Engineer: The surface this nanobody covers is mostly a face of beta strands, with adjoining loops, on a single-stranded DNA-binding protein from Bacillota.

The target is: MNKVILVGRLARDPEVRYTQSGKAVASFSIAVNRFGGGQGQEQTDFIPIVAWEKLAEVCGNNLTKGRRVLVEGRLQIRSYDGTDGQKRRVAEVIAQNIEFLDSRQAAAGSSGGSNNTMNDASSFGSDVFPEEEIPF

The starting binder is: EVQLVESGGGLVQPGGSLRLSCVGSGRTLGFYDVGWYRQAPGQEPEFLARILWSGEINYADSVKGRFTISRDLAKSTVYLQMDYLKPEDTAVYYCNAVEIGGEDTAWGQGTQVTVSS

Predicted starting complex, target first:
């Protein structure tokens, strides 16, 4: 089993790109506060998140710096050669599901941004499910 | 496949600066992690800096504070700004690109940097 569950806020706007085959990919980091630091000091981890295909487009269309999300995904470790042939490891989370934890007021502003996708139809105020069905 | 060409090397006096360029062709570098390495004759290659496709940057301790990696994706170019150069920085400098997902990997041919008085 490889599962990562995180709650945090976007540190920057997502960056969205397309592969040669046309698949979308998105990258952003979330700031996650540590619990149990022990000395009353705030400690924050910045965790890189990668999303693919439809989820990547959903992230690019709906997320900006400071938005609060729940991310479900898997841990991916990539390796690079380092000094003296030692491998340098880079960790990222490959998102499998993203739940938007802010209320809809940022997406449904009455003065200028009222025409949104089907977010309001879910009545949960959470996950965005574009064309594809997600099991949750 | 991406192809990489380094440029910007040359002879410089100690304390001087150079900016290296790594230009990608065939594909844009926006889907690649791009790193800089150097190798002096008879020595092992040394990692210097890497910019991940996400924008995250990592430096080796030996060059932190003196070297700066950056990129211009519209020009498909990654830069290494090298300041306060020392004779021990003399080497051939290489860029390396690794596609996210790992399907494509490339190295440039290298550019010589010589720091001497």
């Amino acid at each position: 089993m490889n599962k990562v569950i995180l709650v945090g806020r976007l540190a920057r706007d997502p960056e969205v790109r397309y592969t040669q085959s046309g698949k979308a990919v998105a990258s952003f980091s979330i700031a996650v506060n540590r619990f149990g630091g022990g000395q009353g000091q705030e400690q924050t981890d910045f965790i890189p998140i990668v999303a693919w295909e439809k989820l990547a487009e959903v992230c690019g269309n709906n997320l900006t710096k400071g938005r609060r999300v729940l991310v479900e995904g898997r841990l991916q470790i990539r390796s690079y050669d380092g000094t003296d042939g030692q491998k340098r490891r880079v960790a990222e989370v490959i998102a499998q599901n993203i739940e938007f934890l802010d209320s809809r007021q940022a997406a449904a502003g009455s003065s200028g941004g009222s025409n949104n996708t089907m977010n309001d139809a879910s009545s949960f105020g959470s996950d965005v499910f574009p064309e594809e069905e997600i099991p949750f | 496949e991406v192809q990489l060409v380094e440029s910007g090397g040359g002879l410089v006096q100690p304390g001087g600066s150079l900016r290296l360029s790594c230009v990608g062709s065939g594909r844009t570098l926006g889907f690649y992690d791009v790193g800089w390495y150097r190798q002096a004759p008879g020595q092992e290659p040394e990692f210097l800096a890497r910019i991940l496709w996400s924008g995250e940057i990592n430096y080796a301790d030996s060059v932190k504070g003196r070297f700066t990696i950056s990129r211009d994706l519209a020009k498909s170019t990654v830069y290494l700004q090298m300041d306060y150069l020392k004779p021990e920085d003399t080497a051939v400098y290489y860029c390396n690109a690794v596609e996210i997902g790992g399907e494509d990997t490339a190295w440039g041919q290298g550019t010589q940097v010589t720091v001497s008085s």

Numbering runs sequentially along each chain, with no antibody scheme. Where does the binder sit?

Analyst: Its CDR1 lies along the target's Arg17 to Gln20 and also reaches Arg78 and Tyr80. CDR2 and CDR3 cover a patch of valines, including the target's Val50. All structures and binding changes here are computed, not measured. Each variant is compared with the reference, meaning the best design so far.

Engineer: Do T28S, F31I and N58E together make a better predicted binder?

Analyst: Yes, they do, and this variant becomes the reference. In CDR1, Ser28 forms a hydrogen bond to the target's Arg17, where threonine had no stable contact. Ile31 still rests against Arg17 but gives up the phenylalanine's contacts with Tyr18 and Thr19. Position 58 in CDR2 only grazes the target's Arg88 either way. The new hydrogen bond may help, but the three mutations can't be credited separately.

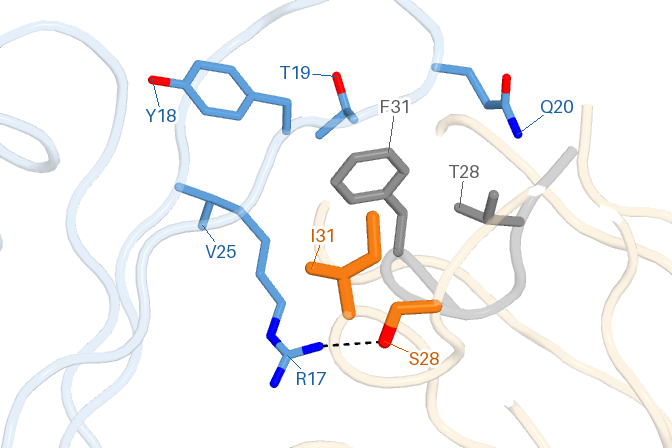
F31I and T28S near the target's Arg17, Tyr18 and Thr19, with old side chains gray, new ones orange and target residues blue. Only one of the repeated predictions is pictured each time, with dashes for its possible hydrogen bonds; the description keeps to bonds found in a majority of the models.

Engineer: True or false: W53L with S54N would boost predicted affinity.

Analyst: False; it falls steeply, and no reliable pose emerges. In the reference, CDR2's Trp53 lies against the target's Ser27 and Val50 and hydrogen bonds to Glu92, while Ser54 only skims the target's Arg12. Leucine has neither the broad ring nor its hydrogen bond donor, so losing tryptophan is the likelier cause.

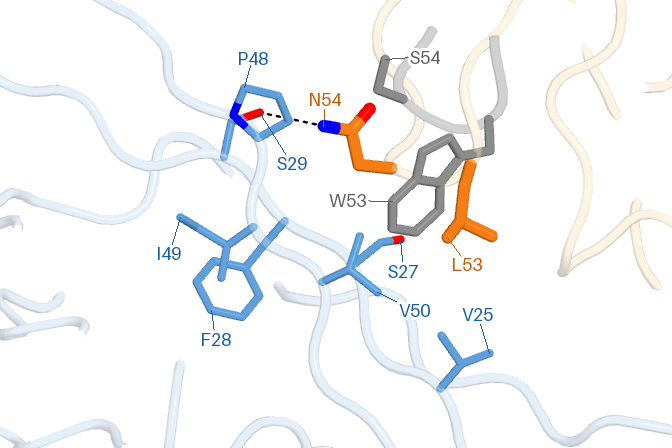
W53L and S54N beside the target's Ser27, Pro48 and Val50.

Engineer: Assess whether Y32R, Y59K and D104L damage modelled binding.

Analyst: They do, badly, leaving no trustworthy pose. The binder's Tyr32 and Asp104 only brush the target's Gln20, and its Tyr59 brushes Arg88, so lost contacts explain little. All three mutations make the binder more positive, which may be unwelcome on a surface rich in arginine.

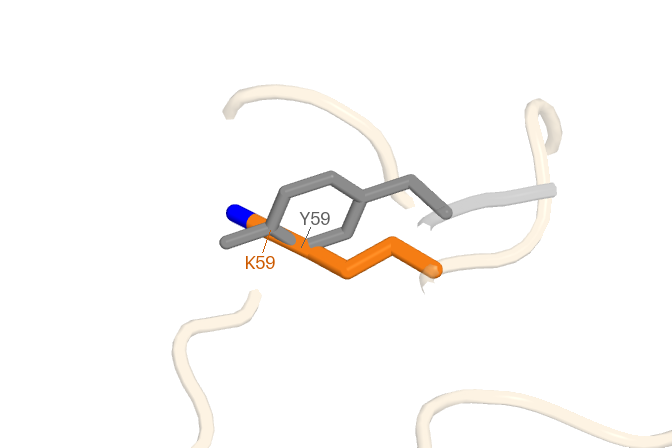
Y59K, with no target residue near enough to be drawn.

Engineer: Is the binder predicted to improve with L52A and E99V?

Analyst: No, it is much worse, with no convincing placement. CDR2's Leu52 normally sits against the target's Val90, which alanine may be too short to reach. CDR3's Glu99 lies on the target's Thr19 and hydrogen bonds to the backbone of Gln20, something a valine side chain cannot do. Either loss could be responsible.

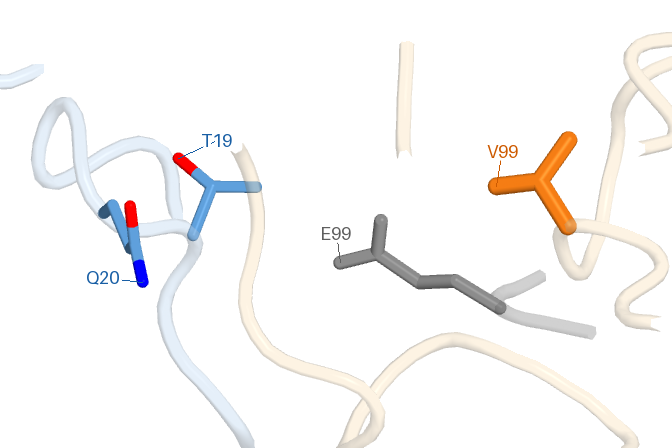
E99V next to the target's Thr19 and Gln20.

Engineer: True or false: S28T, R50K and E99F would raise the computed affinity.

Analyst: False; it drops sharply, and the pose becomes uncertain. The mutations affect Ser28's hydrogen bond to the target's Arg17, CDR2's Arg50 resting on the target's Tyr80, and Glu99's hold on Thr19 and Gln20. The starting design has a pose with Thr28, so I suspect the other two. Lysine lacks arginine's flat end for lying on a ring, and phenylalanine cannot replace glutamate's hydrogen bond.

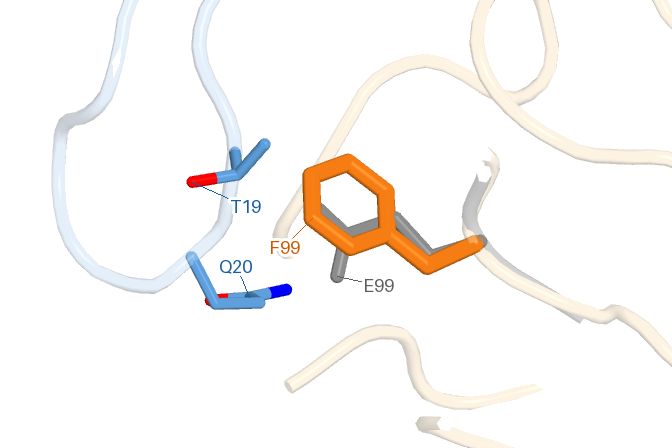
E99F near the target's Thr19 and Gln20, with the variant laid onto the reference pose.

Engineer: Assess whether D33Y, E99D and G101H harm predicted binding.

Analyst: They do; it suffers heavily, and no dependable pose is found. CDR1's Asp33 has a salt bridge to the target's Arg78 and both touches and hydrogen bonds to Tyr80. Tyrosine removes that charge and adds bulk. Aspartate at 99 keeps the charge but may fall short of the target's Gln20, and histidine could crowd the spot where CDR3's Gly101 skims the target's Trp52. The blame can't be divided.

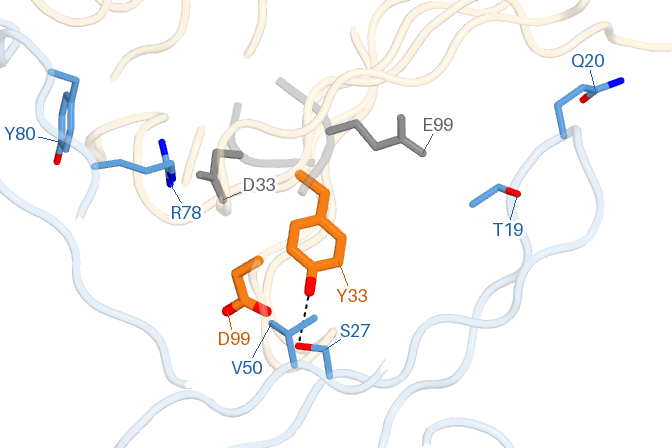
D33Y and E99D with the target's Thr19, Gln20, Arg78 and Tyr80.

Engineer: Does G101S alone give a better binder in the predictions?

Analyst: No, it's about the same, so the reference stands. Glycine grazes the target's Trp52, and serine grazes both Trp52 and Thr19. There seems to be room for a small side chain, though such light contact adds little.

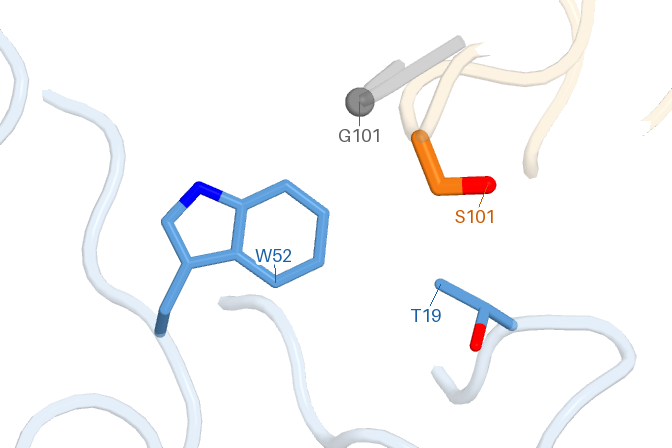
G101S near the target's Thr19 and Trp52.

Engineer: True or false: E56S with T105N would boost modelled affinity.

Analyst: True, it goes up, and both are carried forward. Neither position 56 in CDR2 nor 105 in CDR3 has a lasting target contact before or after, and the binder's Glu1 even loses its backbone hydrogen bond to the target's Gln20. The contacts don't explain this gain.

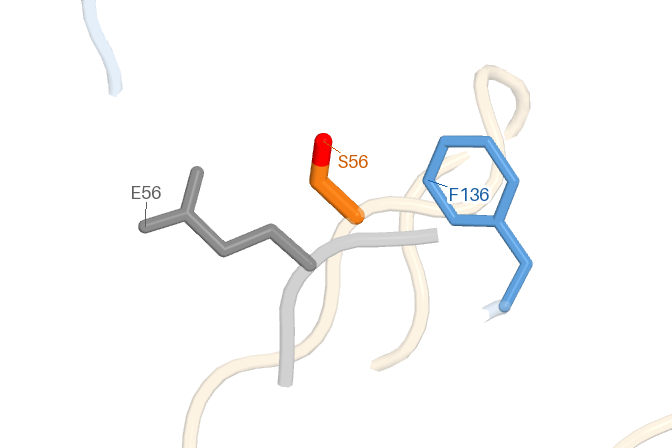
E56S with the target's Phe136.

Engineer: Assess whether G30V with G101S damages computed binding.

Analyst: It doesn't; binding is predicted to improve, giving a new reference. CDR1's Gly30 offered a backbone hydrogen bond to the target's Arg17, whereas valine nestles against both Glu15 and Arg17. Ser101 now sits properly against the target's Thr19 and Trp52.

The pose shifts too. The binder's Glu1, Arg27 and Ser28 gain hydrogen bonds to the target's Gln20, Tyr18 backbone and Arg17, respectively. Arg27 loses its bond to Gln20, and the framework's Tyr37 and Phe47 let go of the target's Asp81 and Gly82. Since G101S alone was neutral on the earlier reference, valine probably drives the gain, although the two may cooperate.

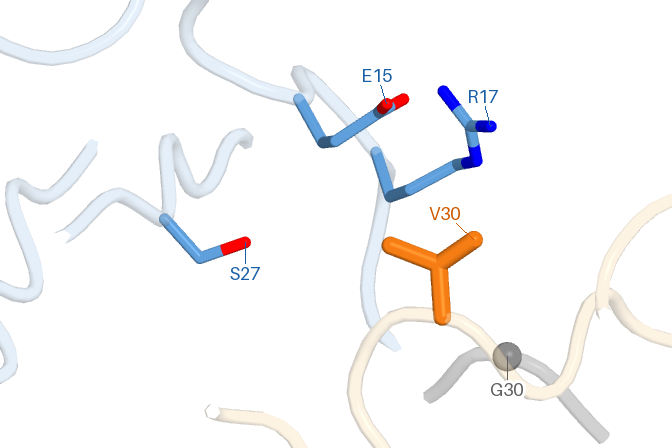
G30V beside the target's Glu15, Arg17 and Ser27.

Engineer: Does I100V make this a better predicted binder?

Analyst: No, a far worse one. CDR3's Ile100 presses on the target's Val50, while valine loses that contact and only brushes Arg78 and Glu92. The binder also loses Glu99's hydrogen bond to Gln20, Ser101's contact with Thr19, and the salt bridge Glu58 now makes to Arg88. Isoleucine's one extra carbon appears to seat the loop and steady contacts well beyond it.

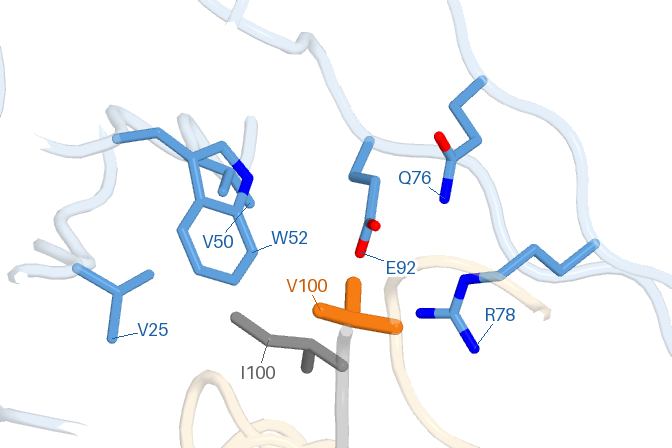
I100V among the target's Val50, Arg78 and Glu92.

Engineer: True or false: D104P would increase the expected affinity.

Analyst: False; it plunges, and the binder has no reliable placement. By now CDR3's Asp104 rests against the target's Gln20. Proline removes a negative charge and restricts the backbone, which could distort the loop. The earlier variant with leucine here also lost its pose, so the aspartate itself may matter, though that variant carried other mutations.

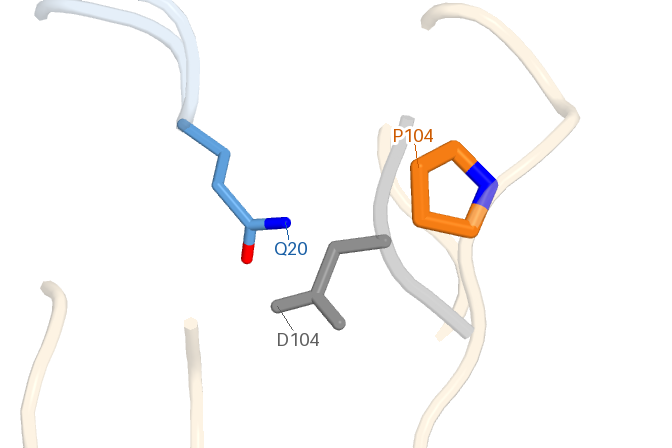
D104P near the target's Gln20, with the variant laid onto the reference pose.

Engineer: Assess whether E58D hurts predicted binding.

Analyst: It doesn't; binding improves, and Asp58 joins the reference. Glutamate both leans on the target's Arg88 and forms a salt bridge with it, and aspartate keeps just the bridge. The binder's Tyr59 gains a backbone hydrogen bond to Arg88, and its Tyr37 and Phe47 recover their contacts with Asp81 and Gly82. The shorter acid may let this flank settle closer.

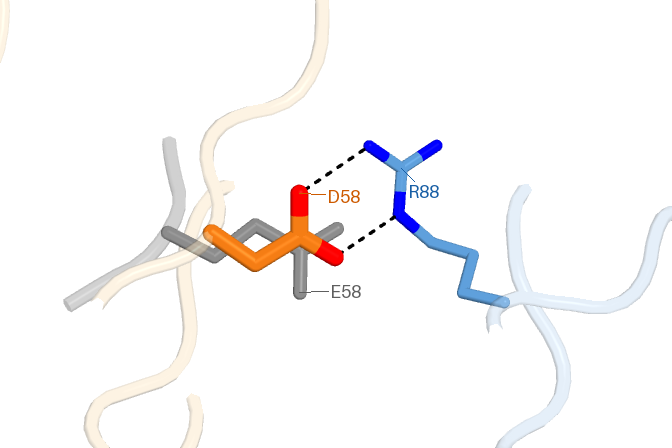
E58D beside the target's Arg88.

Engineer: Does L52V yield a better binder by the computation?

Analyst: Yes, it does, and it is kept. Valine touches the target's Val90 just as leucine does, while the binder's Tyr37 and Phe47 again lose Asp81 and Gly82, so the contacts offer no clear reason. A compact branched side chain may simply fit better. Alanine here belonged to a much weaker predicted binder, but it came with E99V, so the lower size limit is unclear.

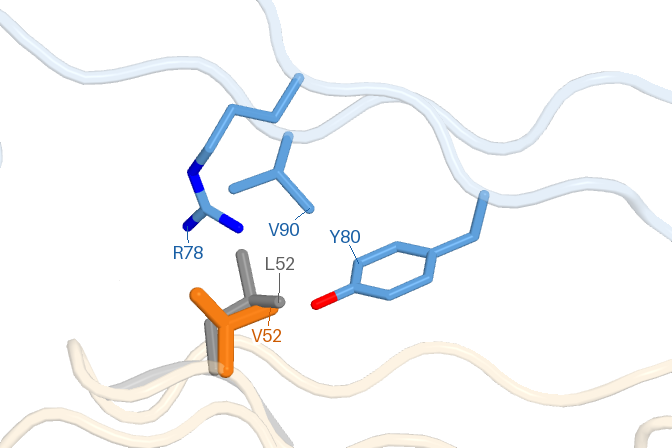
L52V with the target's Arg78, Tyr80 and Val90.

Engineer: True or false: S28W with E99L would boost predicted affinity.

Analyst: False; it goes far down. Ser28 now only grazes the target's Arg17, and tryptophan finds no steady partner. Leu99 gives up glutamate's hold on Thr19 and Gln20 and merely skims Arg78. The pose moves, and the binder's Ile100 gains contacts with the target's Gln76 and Arg78, but its Glu1 and Arg27 lose their hydrogen bonds to the stretch from Tyr18 to Gln20. Every variant replacing Glu99 has fared badly, which suggests it matters, although it is never changed alone.

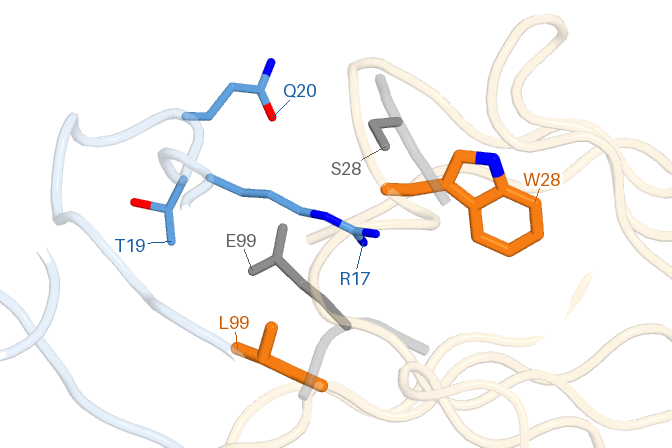
E99L and S28W near the target's Arg17, Thr19 and Gln20.

Engineer: Assess whether S28H, I31L and S101H damage modelled binding.

Analyst: They do, severely. His28 brushes the target's Gln20 instead of Arg17. Leu31 leaves isoleucine's place on Arg17 and Val25 for the target's Trp52, and His101 loses serine's contacts with Thr19 and Trp52. In the shifted pose, the framework gains contacts from the target's Tyr80 to Gly82, but the binder's Glu1 and Arg27 again lose their hydrogen bonds. The new side chains may fit poorly along this edge, though none is tested alone.

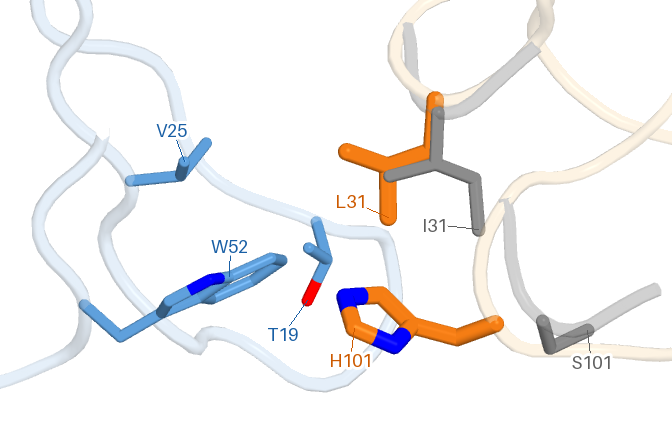
I31L and S101H near the target's Thr19, Val25 and Trp52, with the old binder laid onto the new pose.

Engineer: Which design is best overall?

Analyst: The L52V variant, which is predicted to bind far better than the start, with a confidently modelled interface. It carries T28S, G30V, F31I, L52V, E56S, N58D, G101S and T105N.

Its sequence is: EVQLVESGGGLVQPGGSLRLSCVGSGRSLVIYDVGWYRQAPGQEPEFLARIVWSGSIDYADSVKGRFTISRDLAKSTVYLQMDYLKPEDTAVYYCNAVEISGEDNAWGQGTQVTVSS

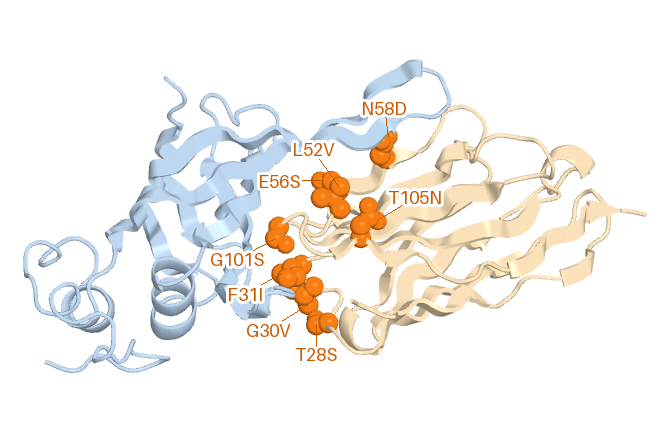
The whole final complex, with the target pale blue, the binder pale orange and side chains that differ from the start as orange spheres.

Engineer: What does this target want from a binder?

Analyst: The predictions favor a closely fitted hydrophobic center. The binder's Trp53 and Ile100 cover the target's Val50, its Val52 meets Val90, and its Arg50 and Val98 rest on Tyr80. Around that center they favor short acids facing arginines, with the binder's Asp33 at Arg78 and its Asp58 at Arg88.

Along the target's Glu15 to Ser21, they favor compact branched side chains at binder positions 30 and 31, small ones at 28 and 101, and polar contacts from the binder's Arg27, Glu99, Glu103 and Asp104. They argue most directly against shortening Ile100 or putting proline at 104. With less certainty, because those mutations come in groups, they also argue against replacing Trp53, Asp33 or Glu99, adding positive charge, or placing bulky rings at 28 and 101.